Engineer: The target is the gig2-like protein DreN from Otomorpha, with this sequence: MPIQFSGWQTYCDKSKHLKPGQQPKKSHGYIMFHGTHKTNASAIISSGFKPSAGGKLGPGVYCSRDMNKAMSYPLLCAPNDRVVFKLRVRVGKVKRIDSQSMNLQTTWHQHGYDTAWLPATVGLEEDCVWDPKRLTVIGIAHCTDTSTKSSLQSLIMQKGQLQKQDGKNLSQCKVCDQQTLDKHTVEKCWSCKAYICPFMDKHVCHKS

The starting minibinder is: GLKEKLEKLLKDFEKDIKKAKTDEEAYRIAEAYMKIYEKMVKPYLKDPEKLHIIRKYLYLMMNAWLKQLEEIEERQ

Predicted complex (target, then binder):
Amino acid sequence: MPIQFSGWQTYCDKSKHLKPGQQPKKSHGYIMFHGTHKTNASAIISSGFKPSAGGKLGPGVYCSRDMNKAMSYPLLCAPNDRVVFKLRVRVGKVKRIDSQSMNLQTTWHQHGYDTAWLPATVGLEEDCVWDPKRLTVIGIAHCTDTSTKSSLQSLIMQKGQLQKQDGKNLSQCKVCDQQTLDKHTVEKCWSCKAYICPFMDKHVCHKS
Amino acid sequence: GLKEKLEKLLKDFEKDIKKAKTDEEAYRIAEAYMKIYEKMVKPYLKDPEKLHIIRKYLYLMMNAWLKQLEEIEERQ
């Protein structure tokens, strides 16, 4: 599926963590975390996220603003089998789900929202993203199994290299010009076919 | 009920995990407690009223384990 950017803007993520209770800004990108079983991790990097069939906020991909909270997913998983991804998440249009909006708790997407946010009014704070294309795996935040961590880091790197277009300095992203230890994932915008990355400050499609 | 059982499990885990001197000891203790936790919560996974309690205590156990791994690393 092509990449979709609601609003067609992406922020640089160097200071884009969300505080507990903070309202995400429309169409901004944020660092979030996702916990999974190690046997699912390589498929997520290679093929993308598979939305949960359900949860407190309904179908979607569940993310945490806090790496430690991501360690509690999945529920039934041995400690050494847990992997926490570091993600760049383009939130799009965000709906806060609280006591005044519980009627939208599982129907927020049908009402035009791209992400639902549950503040920590009951249980743990979480965000649910409808379209898996809004999430990009940019690193491994936790993995105690050294062999698994090495394999996953190599796969993240391979995905970045497969999308590289002009062969310039491999340590520098040609889209946002940031130099990193890990290569940025570069993909084509589904609408205008321009190359984009989750860390670029802005992308605005030009109609031809 | 389930909350009281999970509270006791957490307290026992917090006591035992602090005894771990190496990463391997910490993994083995956490694995043993996760098996007990899994048996305890499995009957309630489809009960929406219990899910937040189930996840709260898992979160607290995982944090205690990560904290001990950090303390082991700092002593080296």

Analyst: Every structure and binding effect we discuss is a computed prediction rather than a measurement.

Engineer: The first trial is M62W, in binder helix 3, where methionine rests against the target's Met71 and Arg82. Is it expected to enhance or reduce affinity?

Analyst: It is expected to reduce it greatly. The variant has no reliable bound position, so its contacts are unknown. Tryptophan may be too bulky and rigid for this space.

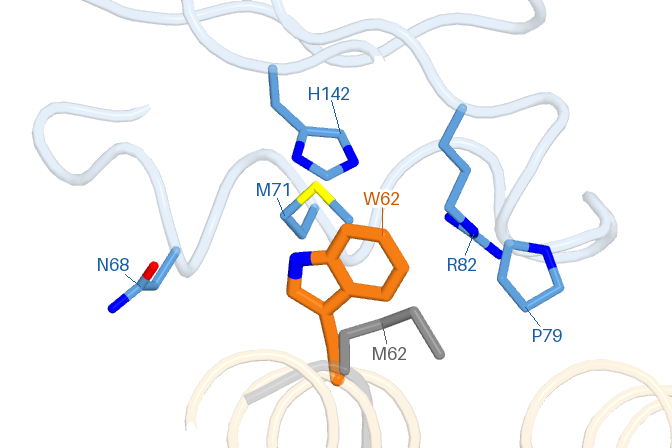
M62W overlaid on the earlier design's pose, with the old side chain gray, the new one orange and target residues, including Met71 and Arg82, blue. Each close-up shows one of several predicted models, with close polar atoms joined by dashes; the description keeps to bonds found in a majority of the models.

Engineer: In helix 2, binder Met34 touches target Pro79. True or false: compared with the incumbent, our best design so far, M34Y changes predicted binding very little.

Analyst: False; predicted binding improves, and M34Y is carried forward. Tyrosine lies along the target's Cys77, Ala78 and Pro79 and hydrogen-bonds to the Cys77 backbone. Binder Glu31 also gains a hydrogen bond to target Asn80. A broad ring with a polar tip probably suits this loop's nonpolar side chains and accessible backbone.

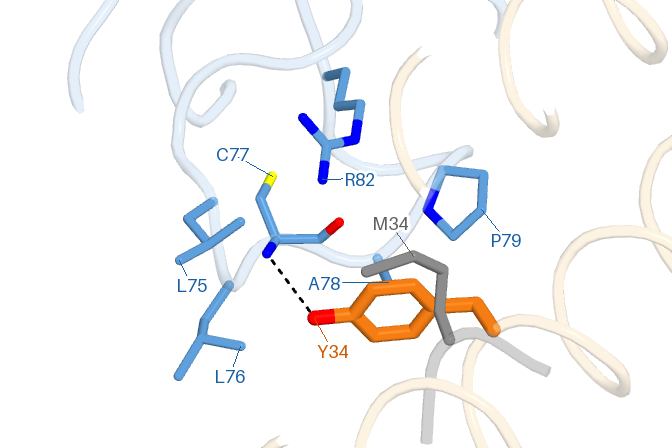
M34Y beside target residues Leu75 to Pro79 and Arg82.

Engineer: Binder Leu69, in helix 3, only grazes target His142. Is predicted binding lower or higher after L69I?

Analyst: Much lower, and the binder cannot be placed with confidence. So light a contact does not explain so large a drop.

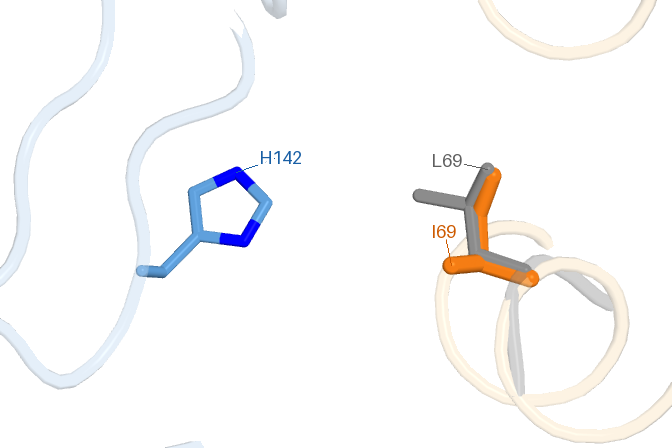
L69I overlaid on the earlier pose, near target His142.

Engineer: Binder Asn63, in helix 3, sits against target Asn68. Explain whether N63S gains or loses affinity relative to the incumbent.

Analyst: It gains predicted affinity and joins the incumbent. Serine still touches Asn68, while binder Tyr59 gains a hydrogen bond to target Asp66. The smaller side chain may let this stretch of helix settle more favorably.

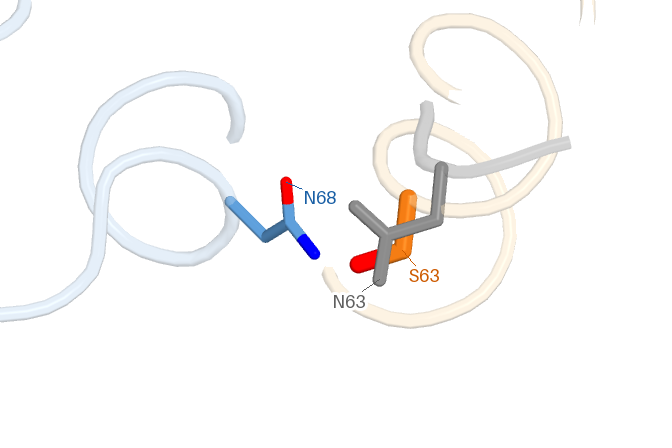
N63S beside target Asn68.

Engineer: Binder Tyr34 now covers target Leu76 through Pro79 and bonds to the Cys77 backbone. Is Y34L expected to enhance or reduce affinity?

Analyst: It is expected to reduce it, so tyrosine stays. Leucine reaches only Pro79, as methionine does, and has no hydroxyl for the backbone bond. Losing that broader hold on the loop is the likely cost.

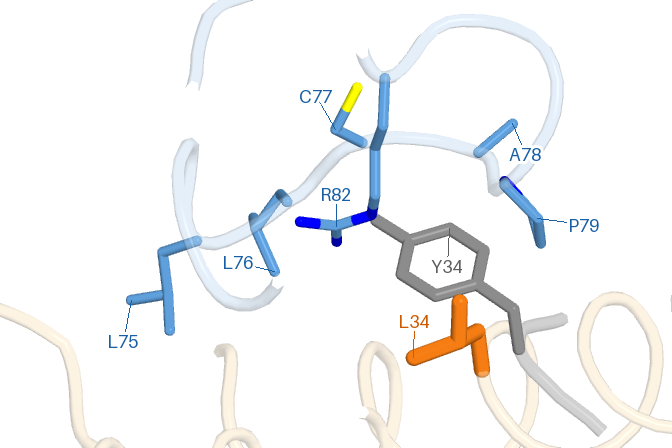
Y34L with target Leu75 to Pro79 and Arg82.

Engineer: Binder Trp65, in helix 3, contacts target Met71, Pro79, His142 and Thr144. True or false: W65Y changes predicted binding very little.

Analyst: False; predicted binding deteriorates sharply. Tyrosine keeps Met71 and Pro79 and adds a hydrogen bond to target Asn80, but loses His142 and Thr144. In this design, the new bond apparently cannot replace the larger ring's reach.

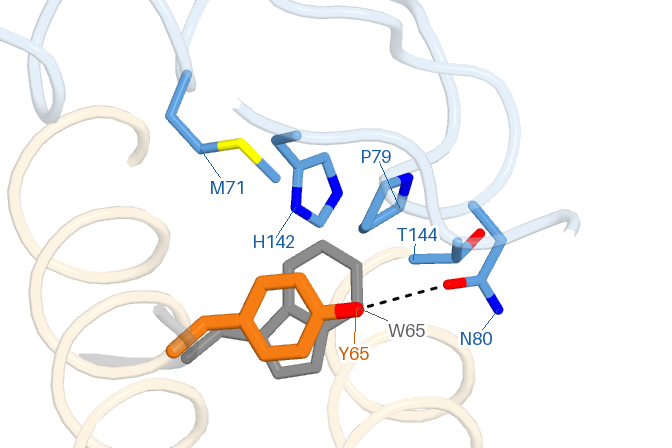
W65Y among target Met71, Pro79, Asn80, His142 and Thr144.

Engineer: Binder Tyr59, in helix 3, hydrogen-bonds to target Asp66 and leans on Asn68 and Lys69. Is modelled binding lower or higher after Y59R?

Analyst: Far lower, with no dependable bound arrangement. Arginine could in principle pair with Asp66, but it gives up the ring and may bring positive charge too close to Lys69.

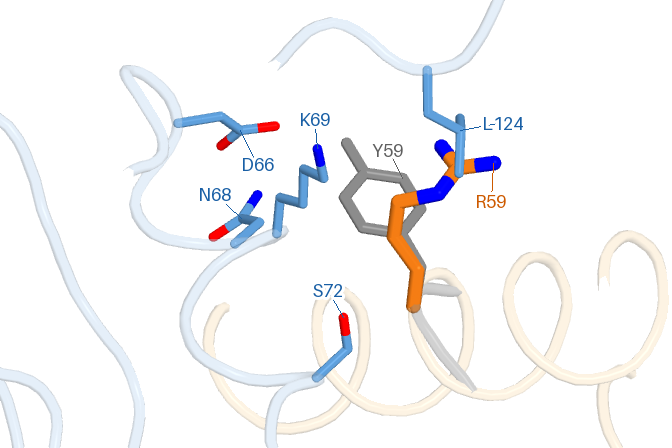
Y59R overlaid on the earlier pose, near target Asp66, Asn68 and Lys69.

Engineer: Y59K replaces the same tyrosine, with the same target partners. Does this variant gain or lose affinity, and why?

Analyst: It loses a great deal of predicted affinity, and its placement is likewise uncertain. Lysine and arginine together suggest that a flexible, positive side chain is a poor substitute for this ring.

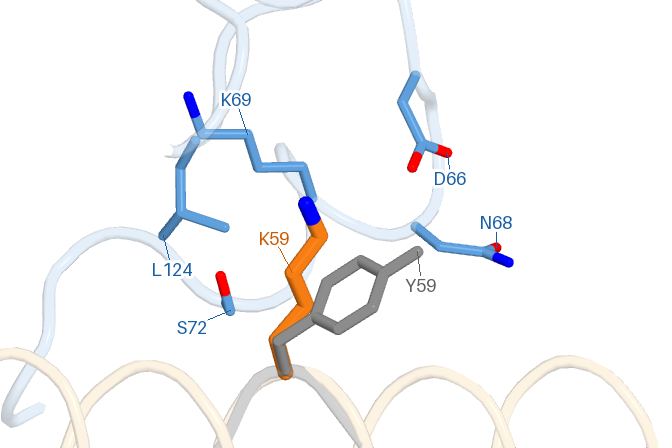
Y59K overlaid on the earlier pose, near target Asp66, Asn68 and Lys69.

Engineer: Back at binder Tyr34, on the target's Leu76 to Pro79 loop, is Y34I expected to enhance or reduce affinity?

Analyst: It is expected to reduce it. Isoleucine touches only Pro79, and binder Glu31 loses its hold on target Asn80. Binder Glu38 picks up a bond to the target's Cys77 backbone, but that seems insufficient to replace tyrosine's coverage.

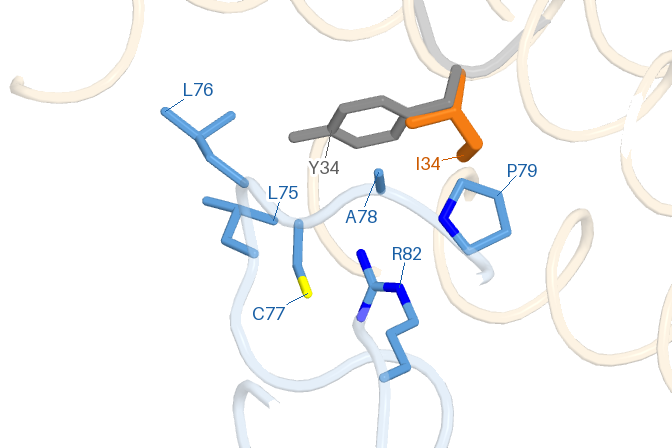
Y34I with target Leu75 to Pro79 and Arg82.

Engineer: Binder Arg55, in helix 3, lies against target Tyr73 and Leu75. True or false: R55E changes predicted binding very little.

Analyst: False; predicted binding improves, and the mutation is kept. Glutamate retains both contacts, hydrogen-bonds to Tyr73 and forms a salt bridge with target Lys56. Reversing the charge probably turns an unfavorable approach to that lysine into an attraction.

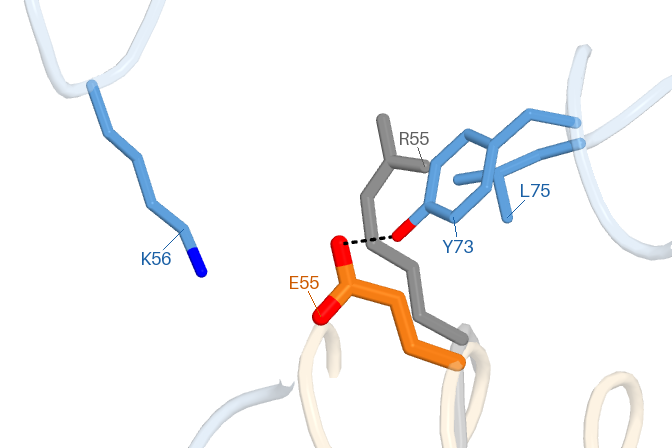
R55E with target Lys56, Tyr73 and Leu75.

Engineer: In this new incumbent, binder Trp65 still touches target Met71, Pro79, His142 and Thr144. Is predicted binding lower or higher after W65Y here?

Analyst: Neither; it is essentially the same, and the incumbent keeps tryptophan. This time tyrosine contacts Met71 and His142. The two W65Y variants differ only by R55E, so the mutation's cost appears to depend on its background, though the contacts do not clearly show why.

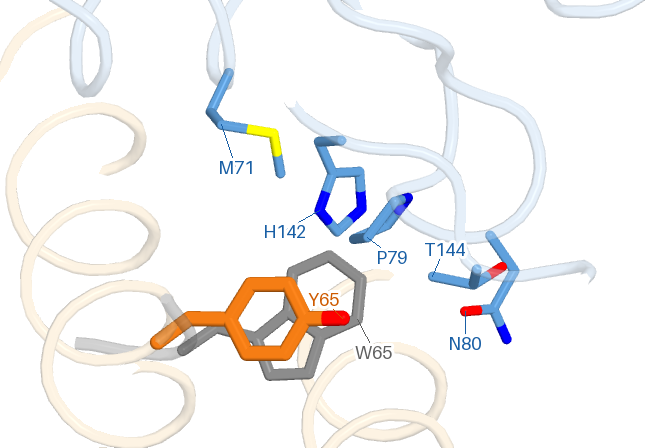
W65Y with target Met71, Pro79, Asn80, His142 and Thr144.

Engineer: Binder Glu31, in helix 2, hydrogen-bonds to target Asn80. Explain whether E31R gains or loses affinity.

Analyst: It loses predicted affinity heavily. Arginine only brushes Asn80, and binder Ala30 loses contact with target Pro79. Glutamate accepts hydrogen bonds whereas arginine's side chain donates them, so the site probably prefers a shorter acceptor.

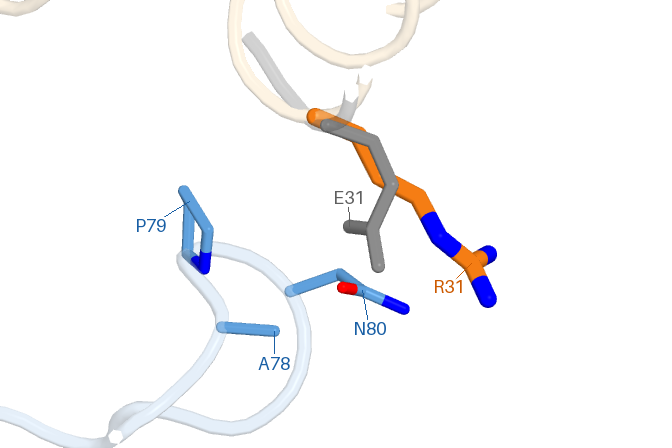
E31R beside target Ala78, Pro79 and Asn80.

Engineer: Binder Met62 now nestles against target Met71 and Ser72. Is M62E expected to enhance or reduce affinity?

Analyst: It is expected to reduce it severely, and no trustworthy pose emerges. Burying a charge beside Met71 is probably costly. Taken with M62W, this suggests a need for a flexible, nonpolar side chain of moderate size.

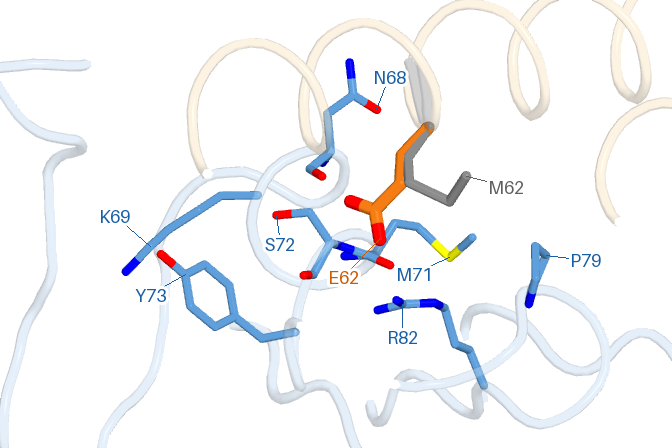
M62E overlaid on the earlier pose, near target Met71, Ser72 and Arg82.

Engineer: Binder Tyr59 bonds to target Asp66 and now touches Leu124 as well as Asn68 and Lys69. True or false: Y59S changes predicted binding very little.

Analyst: False; predicted binding deteriorates. The serine's backbone hydrogen-bonds to target Ser72, but tyrosine's contacts are gone. Serine is probably too small to span this patch, and contacts gained elsewhere do not appear to compensate.

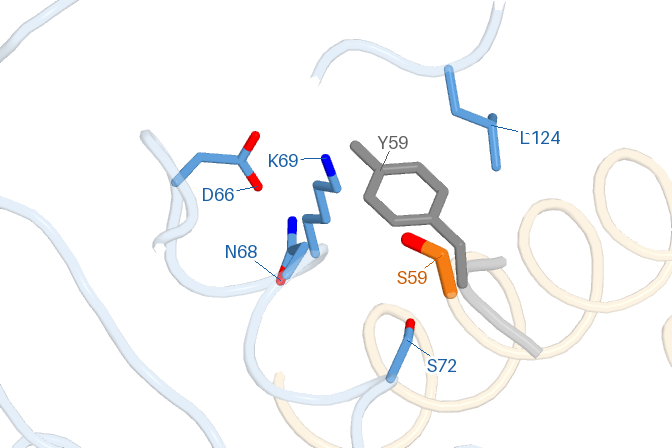
Y59S among target Asp66, Asn68, Lys69, Ser72 and Leu124.

Engineer: Starting from the same tyrosine and its contacts, is computed binding lower or higher after Y59N?

Analyst: Lower, so Tyr59 stays. Asparagine bonds to target Ser72 instead of Asp66, and binder Ser63 loses contact with target Asn68. Again, a small polar residue seems unable to supply both the ring's packing and its reach.

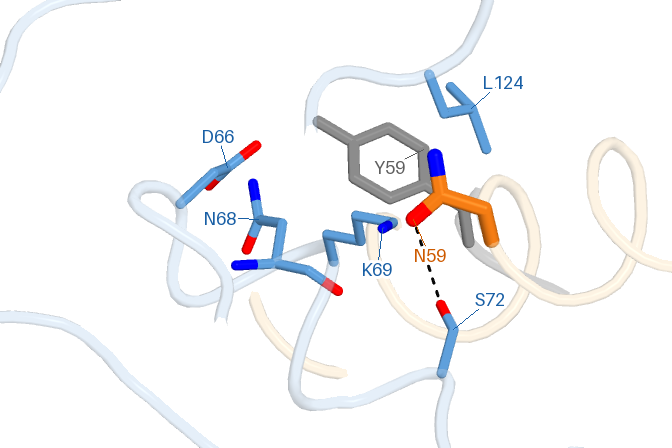
Y59N among target Asp66, Asn68, Lys69, Ser72 and Leu124.

Engineer: Binder Tyr27, in helix 2, touches target Asn80 and Thr144. Explain whether Y27T gains or loses affinity against the incumbent.

Analyst: It gains predicted affinity and becomes the incumbent. Threonine keeps only the Asn80 contact. Binder Glu31, Tyr59 and Met62 gain packing against target Pro79, Asp66 and Arg82 respectively, although Glu31 loses a hydrogen bond to Asn80. Less bulk here may let the binder seat better elsewhere.

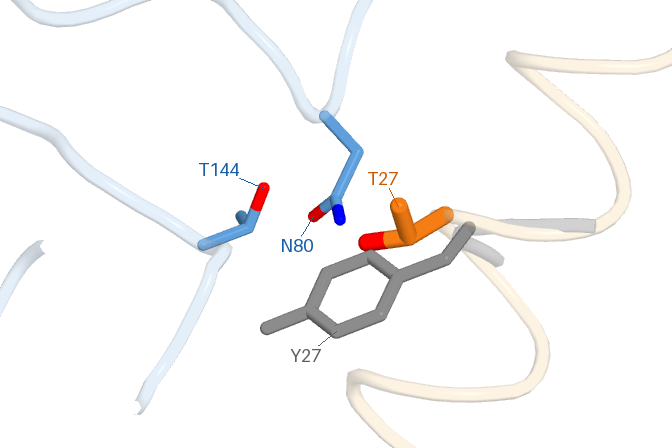
Y27T beside target Asn80 and Thr144.

Engineer: Which design is best overall?

Analyst: The one carrying Y27T, M34Y, R55E and N63S. It is predicted to bind far better than the start, with a confidently modelled interface. Its sequence is: GLKEKLEKLLKDFEKDIKKAKTDEEATRIAEAYYKIYEKMVKPYLKDPEKLHIIEKYLYLMMSAWLKQLEEIEERQ

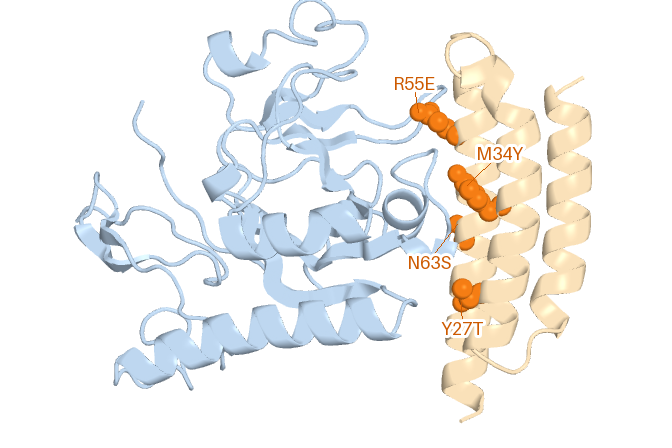
The final complex, with the target pale blue, the binder pale orange and side chains that differ from the start as orange spheres.

Engineer: What does this target want from a binder?

Analyst: On binder helix 2, the predictions favor Tyr34, whose ring covers the target's Leu76 to Pro79 loop while bonding to its backbone. Near target Asn80, they favor a hydrogen-bond acceptor, Glu31, and the compact Thr27.

On binder helix 3, they favor acidic Glu55 facing target Lys56, aromatic Tyr59 reaching target Asp66, flexible, nonpolar Met62 against target Met71, and small Ser63 beside target Asn68. Binder Trp65, spanning target Met71, Pro79, His142 and Thr144, is the safer ring, since tyrosine matches it in only one background.

In the binder, the predictions disfavor aliphatic residues at 34, arginine at 31 or 55, positive or small polar residues at 59, a bulky ring or negative charge at 62, and isoleucine in place of Leu69.